Side-chain swaps in a minibinder against the minor tail protein

The target is the minor tail protein: MPEHASTVTVNLIGFPEPEVFESTEPASIEASDAGELLVETSDNVAIFARGQWISARATQKGADDA

The starting binder is: SKIYALKNPKFGIYVYLRDAEEAMREIRREVEKAKNAGEAVRAIVRIIMERRVRGFPIDVRRVGEGFEEARRAIRELFRWAKENLR

Structure prediction before any mutation:
């Protein structure tokens, strides 16, 4: 069965390993003006507070990277 | 800083609070009473809002009933934090 995989990687302050979320659908990342981060994937919903996260990146398998 | 963790694989809930021992104790009690992930996450969100907890990674993974309610509760927390935590 074909899959449309997305990966969200969130680097957190105070944790040596990033949090990695896999998704079978396009993932959603939203950062607020207050510095809150909302991550939604097919099978996860996560929120990170201001001052807890450094960066977040969504990468889609087969996405246009040219 | 001290990190307090709740890891509940039954509901798929992973909470890490920074310097919020009393909030975490209340959260543990409420999650133990909850019937599903939705109830558990609603309680977590309520406690965070009431206590104005600022350091809260919450990750909810879909493992059973209540995930969509949990998703809605986390979205509410996200909106609330934008308005209330400066």
């Amino acid at each position: 069965m074909p899959e449309h995989a997305s990966t969200v990687t969130v680097n957190l302050i105070g944790f040596p390993e990033p949090e990695v979320f896999e998704s079978t659908e396009p993932a959603s990342i939203e950062a607020s003006d207050a510095g809150e981060l909302l991550v939604e994937t097919s099978d996860n919903v996560a929120i990170f507070a201001r001052g807890q996260w450094i960066s977040a990146r969504a990468t889609q398998k087969g996405a246009d990277d040219a | 800083s001290k990190i307090y963790a709740l890891k509940n694989p039954k509901f798929g809930i992973y909470v890490y609070l920074r310097d919020a021992e009393e909030a975490m104790r209340e959260i543990r009690r409420e999650v133990e009473k909850a019937k599903n992930a939705g109830e558990a996450v609603r309680a977590i969100v309520r406690i965070i809002m009431e206590r104005r907890v600022r350091g809260f990674p919450i990750d909810v993974r879909r493992v059973g009933e209540g995930f969509e309610e949990a998703r809605r509760a986390i979205r509410e927390l996200f909106r609330w934090a934008k308005e209330n935590l400066r």

Every structure and binding outcome here is a computed prediction, with no measurement behind it.

In the computational model, does D59->V/R61->L, in the binder's third strand, tighten or loosen the complex?

Prediction: Neither; the modelled complex is about as tight, and the starting design remains the incumbent. V59 keeps contact with target F21 and A46 and removes a negative charge beside target E19, but gives up a hydrogen bond to target N44. These effects may cancel. L61 rests against that asparagine much as arginine does.

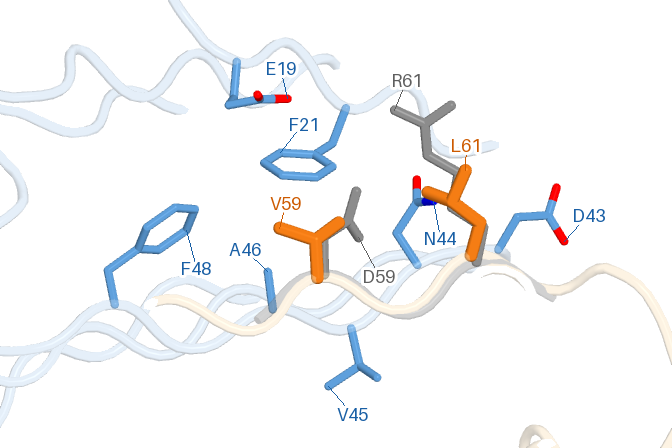
D59->V/R61->L near target E19, F21, N44 and A46, with old side chains gray, new ones orange and target residues blue. Throughout, dashed lines are the polar contacts of just the one model drawn; the text counts only contacts that most of the models share.

For the V60->I/R61->E candidate, in the same strand, which way does predicted binding move?

Prediction: Sharply downward. In the incumbent, V60 pairs its backbone with target V45, and R61 lies against target N44. The candidate cannot be placed reliably on the target, so its contacts cannot explain the loss.

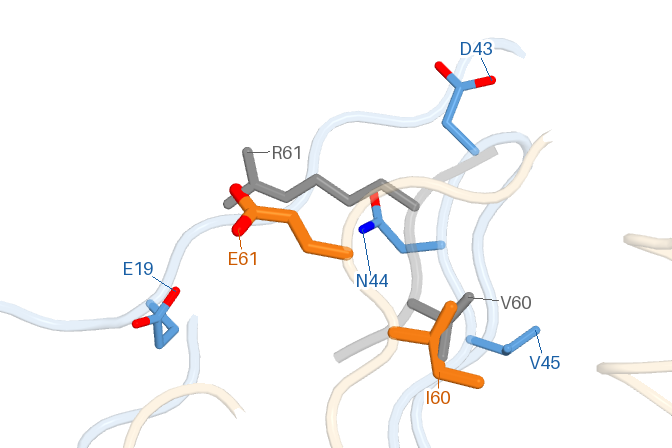
V60->I/R61->E with target E19, D43, N44 and V45.

Imagine a binder differing from the incumbent only by I3->N/R62->A/R71->M. How would its affinity compare?

Prediction: Lower computed affinity. In the third helix, M71 still meets target V45 but loses arginine's salt bridge to target E40 and hydrogen bond to the target T41 backbone. Loop residue A62 keeps its backbone bond to target D43 but not the salt bridge, and N3, in the first strand, loses a faint contact with target F15. The missing charge pairs may matter, though no swap is isolated.

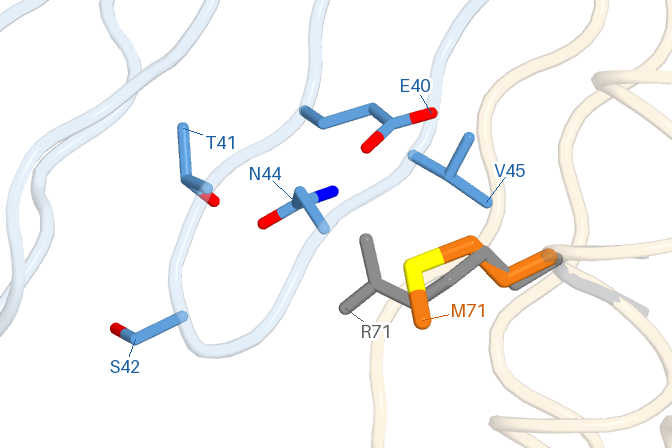
R71->M with target E40, T41 and V45.

Does Y16->W/V60->M/L85->E tighten or loosen the modelled complex?

Prediction: It loosens it greatly. W16, in the second strand, gains contact with target F15, E85 near the chain's end settles against target A34, and M60 keeps the pairing with target V45. Binder D59 loses its hydrogen bond to target N44, which hardly explains so large a drop. Since both candidates that enlarge V60 fare badly, space there may be limited.

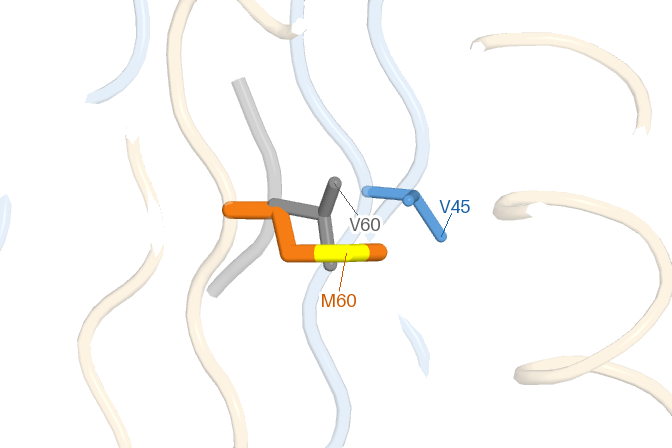
V60->M with target V45.

In which direction does I74->Y/F78->V, in the third helix, shift predicted binding?

Prediction: Steeply downward. The incumbent's I74 covers target V45 and I47, while F78 spreads across target E30, S32, E36, L37, L38 and I47. No dependable bound arrangement emerges for the candidate. Enlarging one side chain while shrinking the other plausibly spoils the helix's fit against the target's strands.

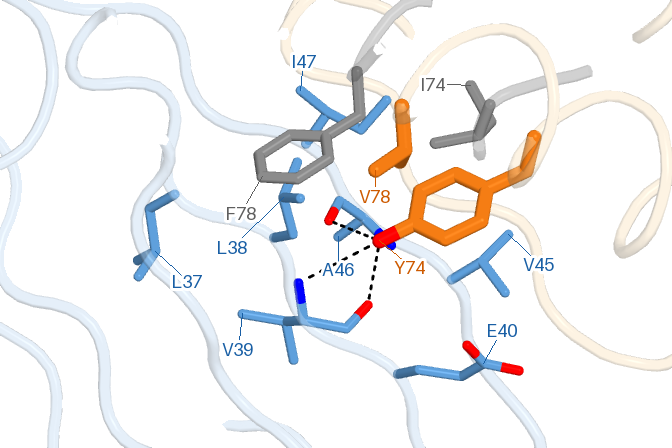
I74->Y/F78->V with target L37, L38, V45 and I47.

How would a binder carrying R18->M/R62->P compare with the incumbent in affinity?

Prediction: Its expected affinity is lower. In the second strand, M18 loses a hydrogen bond to the target I13 backbone and only grazes target Q52. P62 gives up the bonds to target S42 and D43. Proline has no backbone NH to donate, which may make it unsuitable here, although the two swaps are not separated.

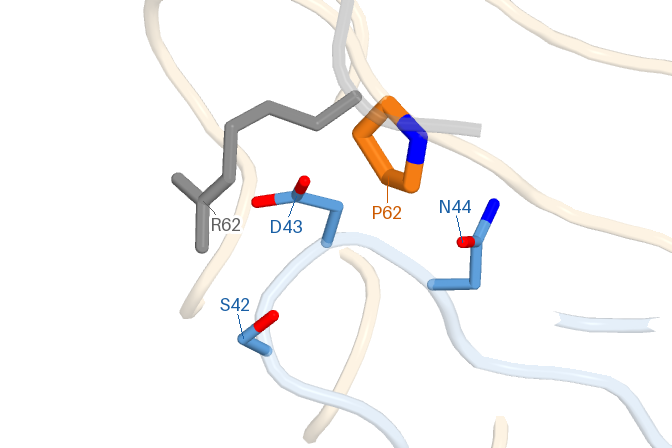
R62->P with target S42, D43 and N44.

In the model, does Y14->R/R54->K/D59->I tighten or loosen the complex?

Prediction: It tightens the complex, and this candidate becomes the incumbent. R14, in the second strand, forms a salt bridge with target E19, where tyrosine has no lasting contact. I59 removes the acid beside that glutamate and lies across target E19, F21, A46 and F48. Loop residue 54 stays peripheral, while binder F56 gains a backbone bond with target A49. Trading repulsion for attraction and covering a hydrophobic patch probably both help, but the credit belongs to the set.

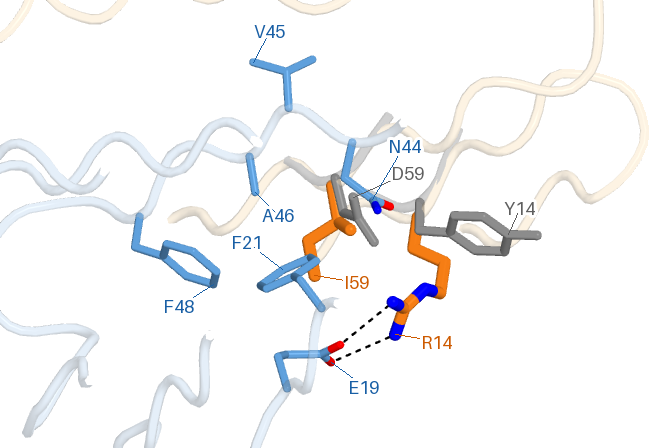
Y14->R/D59->I with target E19, F21, A46 and F48.

For I59->Q/R71->K, what is the direction of any change in computed binding?

Prediction: Downward. Q59 reaches the same residues as isoleucine, but sets a polar amide against target F21 and F48. K71 stays against target E40 and V45 yet loses the salt bridge, perhaps because lysine is shorter than arginine. Either change could account for the decline.

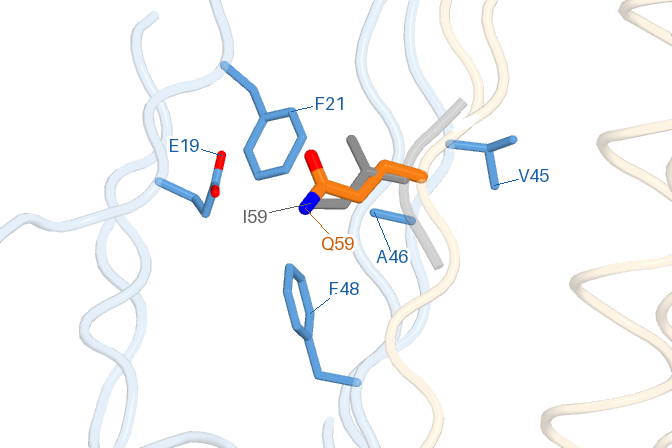
I59->Q with target E19, F21, A46 and F48.

Suppose the incumbent receives K54->I/I58->M/R62->H. How would its affinity compare?

Prediction: Comparable modelled affinity, so the incumbent stays. I54 only brushes target A49, and M58, in the third strand, preserves the backbone pairing and packing with target I47. H62 loses the salt bridge to target D43 and the bond to target S42 but keeps its backbone bond to the aspartate, suggesting that the main chain matters more here than the charge.

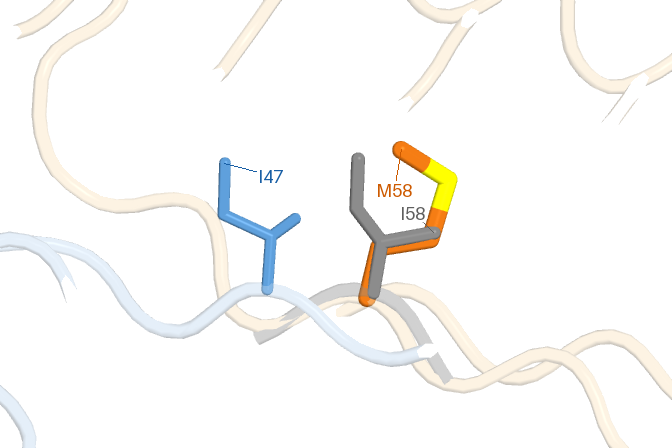
I58->M with target I47.

Does I3->H/I59->F/F78->V make the computed complex tighter or looser?

Prediction: Much looser. V78 reaches only target L38 and I47, abandoning the rest of phenylalanine's broad footprint. F59 keeps isoleucine's partners, H3 loses target F15, and binder R18 lets go of target I13 and Q52. The shrunken contact at 78 is a likely cause, though it is not tested alone.

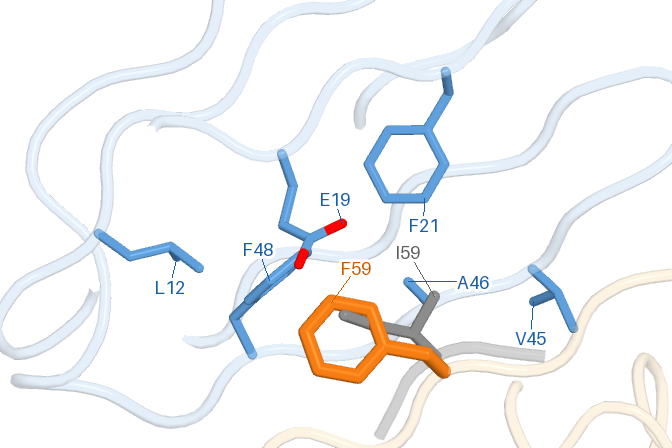
I59->F with target E19, F21, A46 and F48.

Which way, if any, does R61->Q/R75->E move predicted binding?

Prediction: No clear change, and the swaps are not kept. Q61 still leans on target N44. In the third helix, E75 replaces a salt bridge to target E40 with a nearby like charge. The contacts do not explain this tolerance, though binder R71's surviving bridge to that glutamate may suffice.

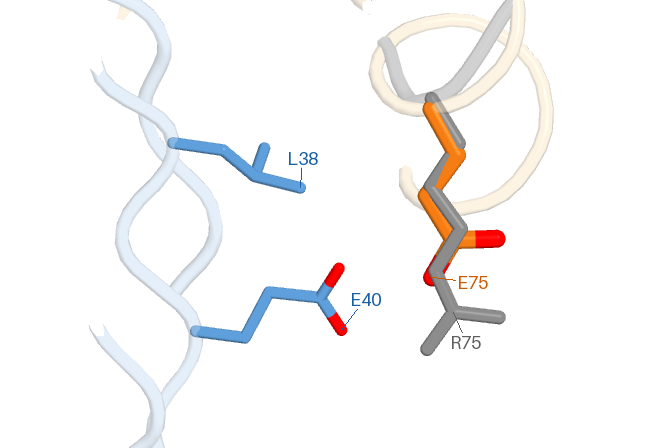
R75->E with target L38 and E40.

Picture the incumbent with Y16->E/F67->S/I74->V. Where would its affinity stand?

Prediction: Lower in the model. In the third helix, S67 loses the ring's contacts with target D43, N44 and V45, while V74 still reaches target V45 and I47. E16 keeps little of tyrosine's contact with target F15. Lost aromatic packing seems to outweigh new polar links, including a salt bridge from binder R61 to target E19.

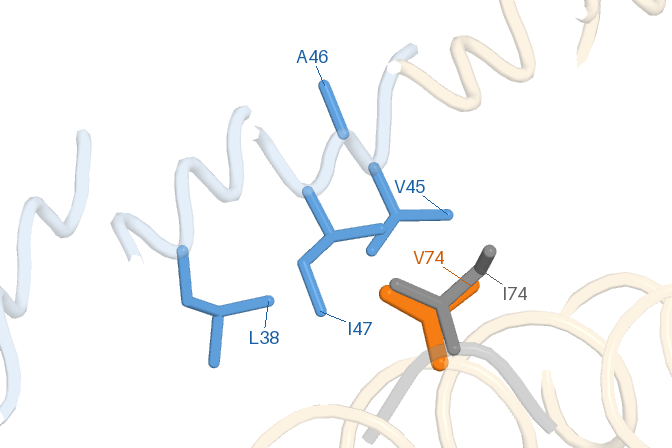
I74->V with target L38, V45 and I47.

Is the modelled complex tightened or loosened by G55->I/I59->Y/F78->V?

Prediction: It is greatly loosened. In the third strand, I55 gains contact with target I47, and Y59 hydrogen-bonds to target E19 while leaving target A46. V78 again holds only target L38 and I47, and binder I3 and Y16 slip off target F15. Every candidate carrying F78->V falls steeply, which implicates that swap without clearing its companions.

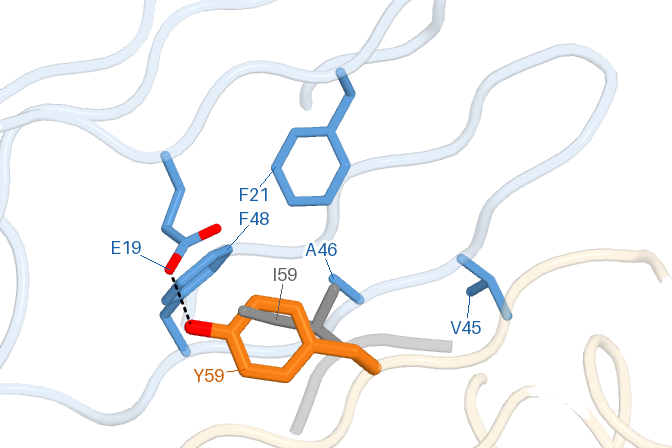
I59->Y with target E19, F21, A46 and F48.

For P57->L/K82->R, in which direction does predicted binding go?

Prediction: Upward, making this the new incumbent. In the third strand, L57 keeps proline's contact with target F48 and extends to target L12, although binder I59 no longer reaches that phenylalanine. R82, in the third helix, meets target S32 as lysine does. The added hydrophobic reach at 57 is the likelier explanation, but the swaps arrive together.

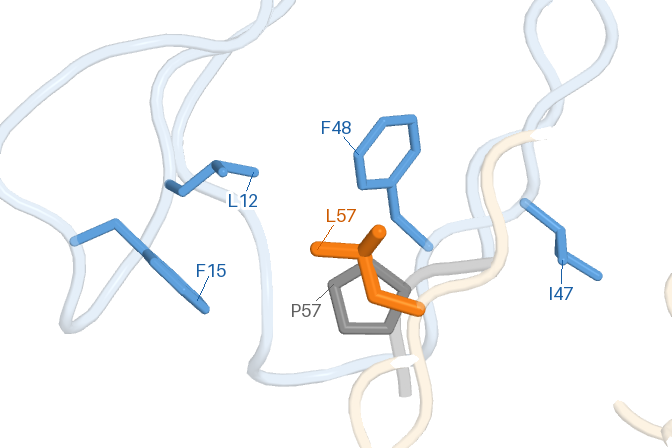
P57->L with target L12, F15, I47 and F48.

If only I58->M/L85->Y separates a candidate from the incumbent, how do their affinities compare?

Prediction: Computed affinity is roughly unchanged, and the incumbent stays. M58 retains the backbone pairing and packing with target I47, and Y85 retains leucine's backbone hydrogen bond to target R50. Bonds made through the main chain can survive a side-chain change, which may explain the tolerance.

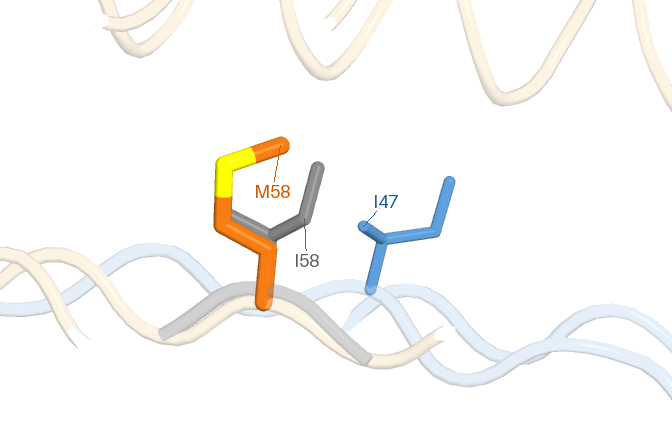
I58->M with target I47.

In the model, does K54->L/I59->E/R82->E tighten or loosen the complex?

Prediction: It loosens it severely. E59 keeps isoleucine's neighbours but returns a negative charge to the vicinity of target E19. E82 still touches target S32 while bringing another acid close to target D33. L54 remains marginal, so repulsion at one or both acidic sites is the probable cause.

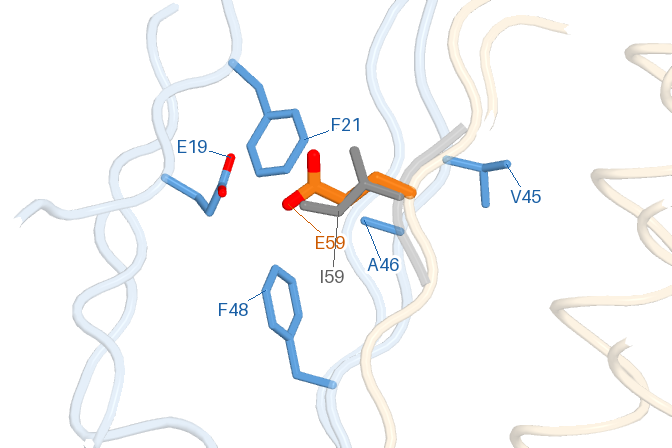
I59->E with target E19, F21, A46 and F48.

For R62->K/F67->Y/R86->Q, what is the direction of any change in predicted binding?

Prediction: No appreciable shift, so the incumbent stands. K62 keeps the backbone bond and packing with target D43, though not the salt bridge. Y67 leaves that aspartate but stays against target N44 and V45 and hydrogen-bonds to their backbone. Terminal residue 86 only skims target R50 either way. Keeping the ring and the main-chain bond appears sufficient.

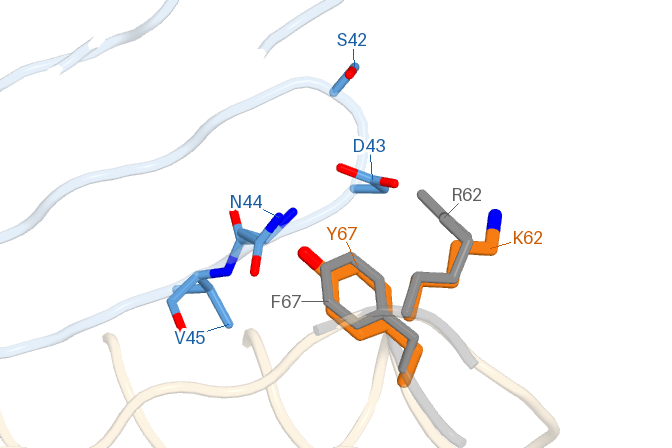
R62->K/F67->Y with target S42, D43, N44 and V45.

The best design carries Y14->R/R54->K/P57->L/D59->I/K82->R and is predicted to bind far better than the start: SKIYALKNPKFGIRVYLRDAEEAMREIRREVEKAKNAGEAVRAIVRIIMERRVKGFLIIVRRVGEGFEEARRAIRELFRWARENLR

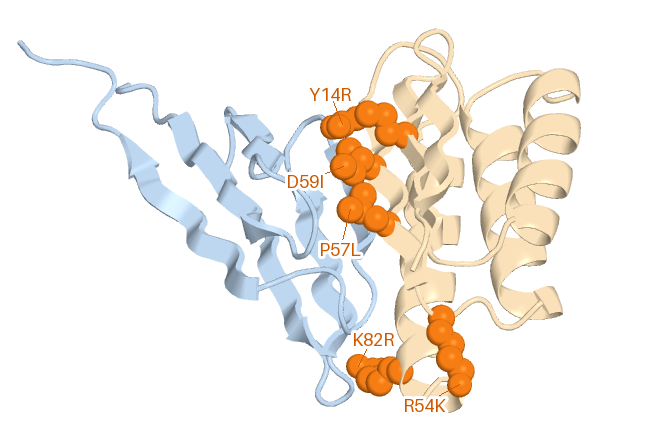
The whole final complex, with the target pale blue, the binder pale orange and side chains that differ from the start as orange spheres.

The predictions favor a binder whose third strand and following loop pair with the target's backbone, joining binder 56, 58, 60 and 62 to target A49, I47, V45 and D43. They favor leucine at 57 against target L12 and F48, isoleucine at 59 against target F21 and A46, a compact valine at 60, and arginine at 14 opposite target E19. On the binder's third helix, they favor an aromatic ring at 67, arginine at 71 for target E40, isoleucine at 74 and, especially, a broad phenylalanine at 78.

Binder positions 54, 58, 61 and 75 accept some variation. Because swaps come in groups, the cautions are inferences: avoid acids at binder 59 and 82, proline at 62, extra bulk at 60, and small replacements for the rings at 67 and 78.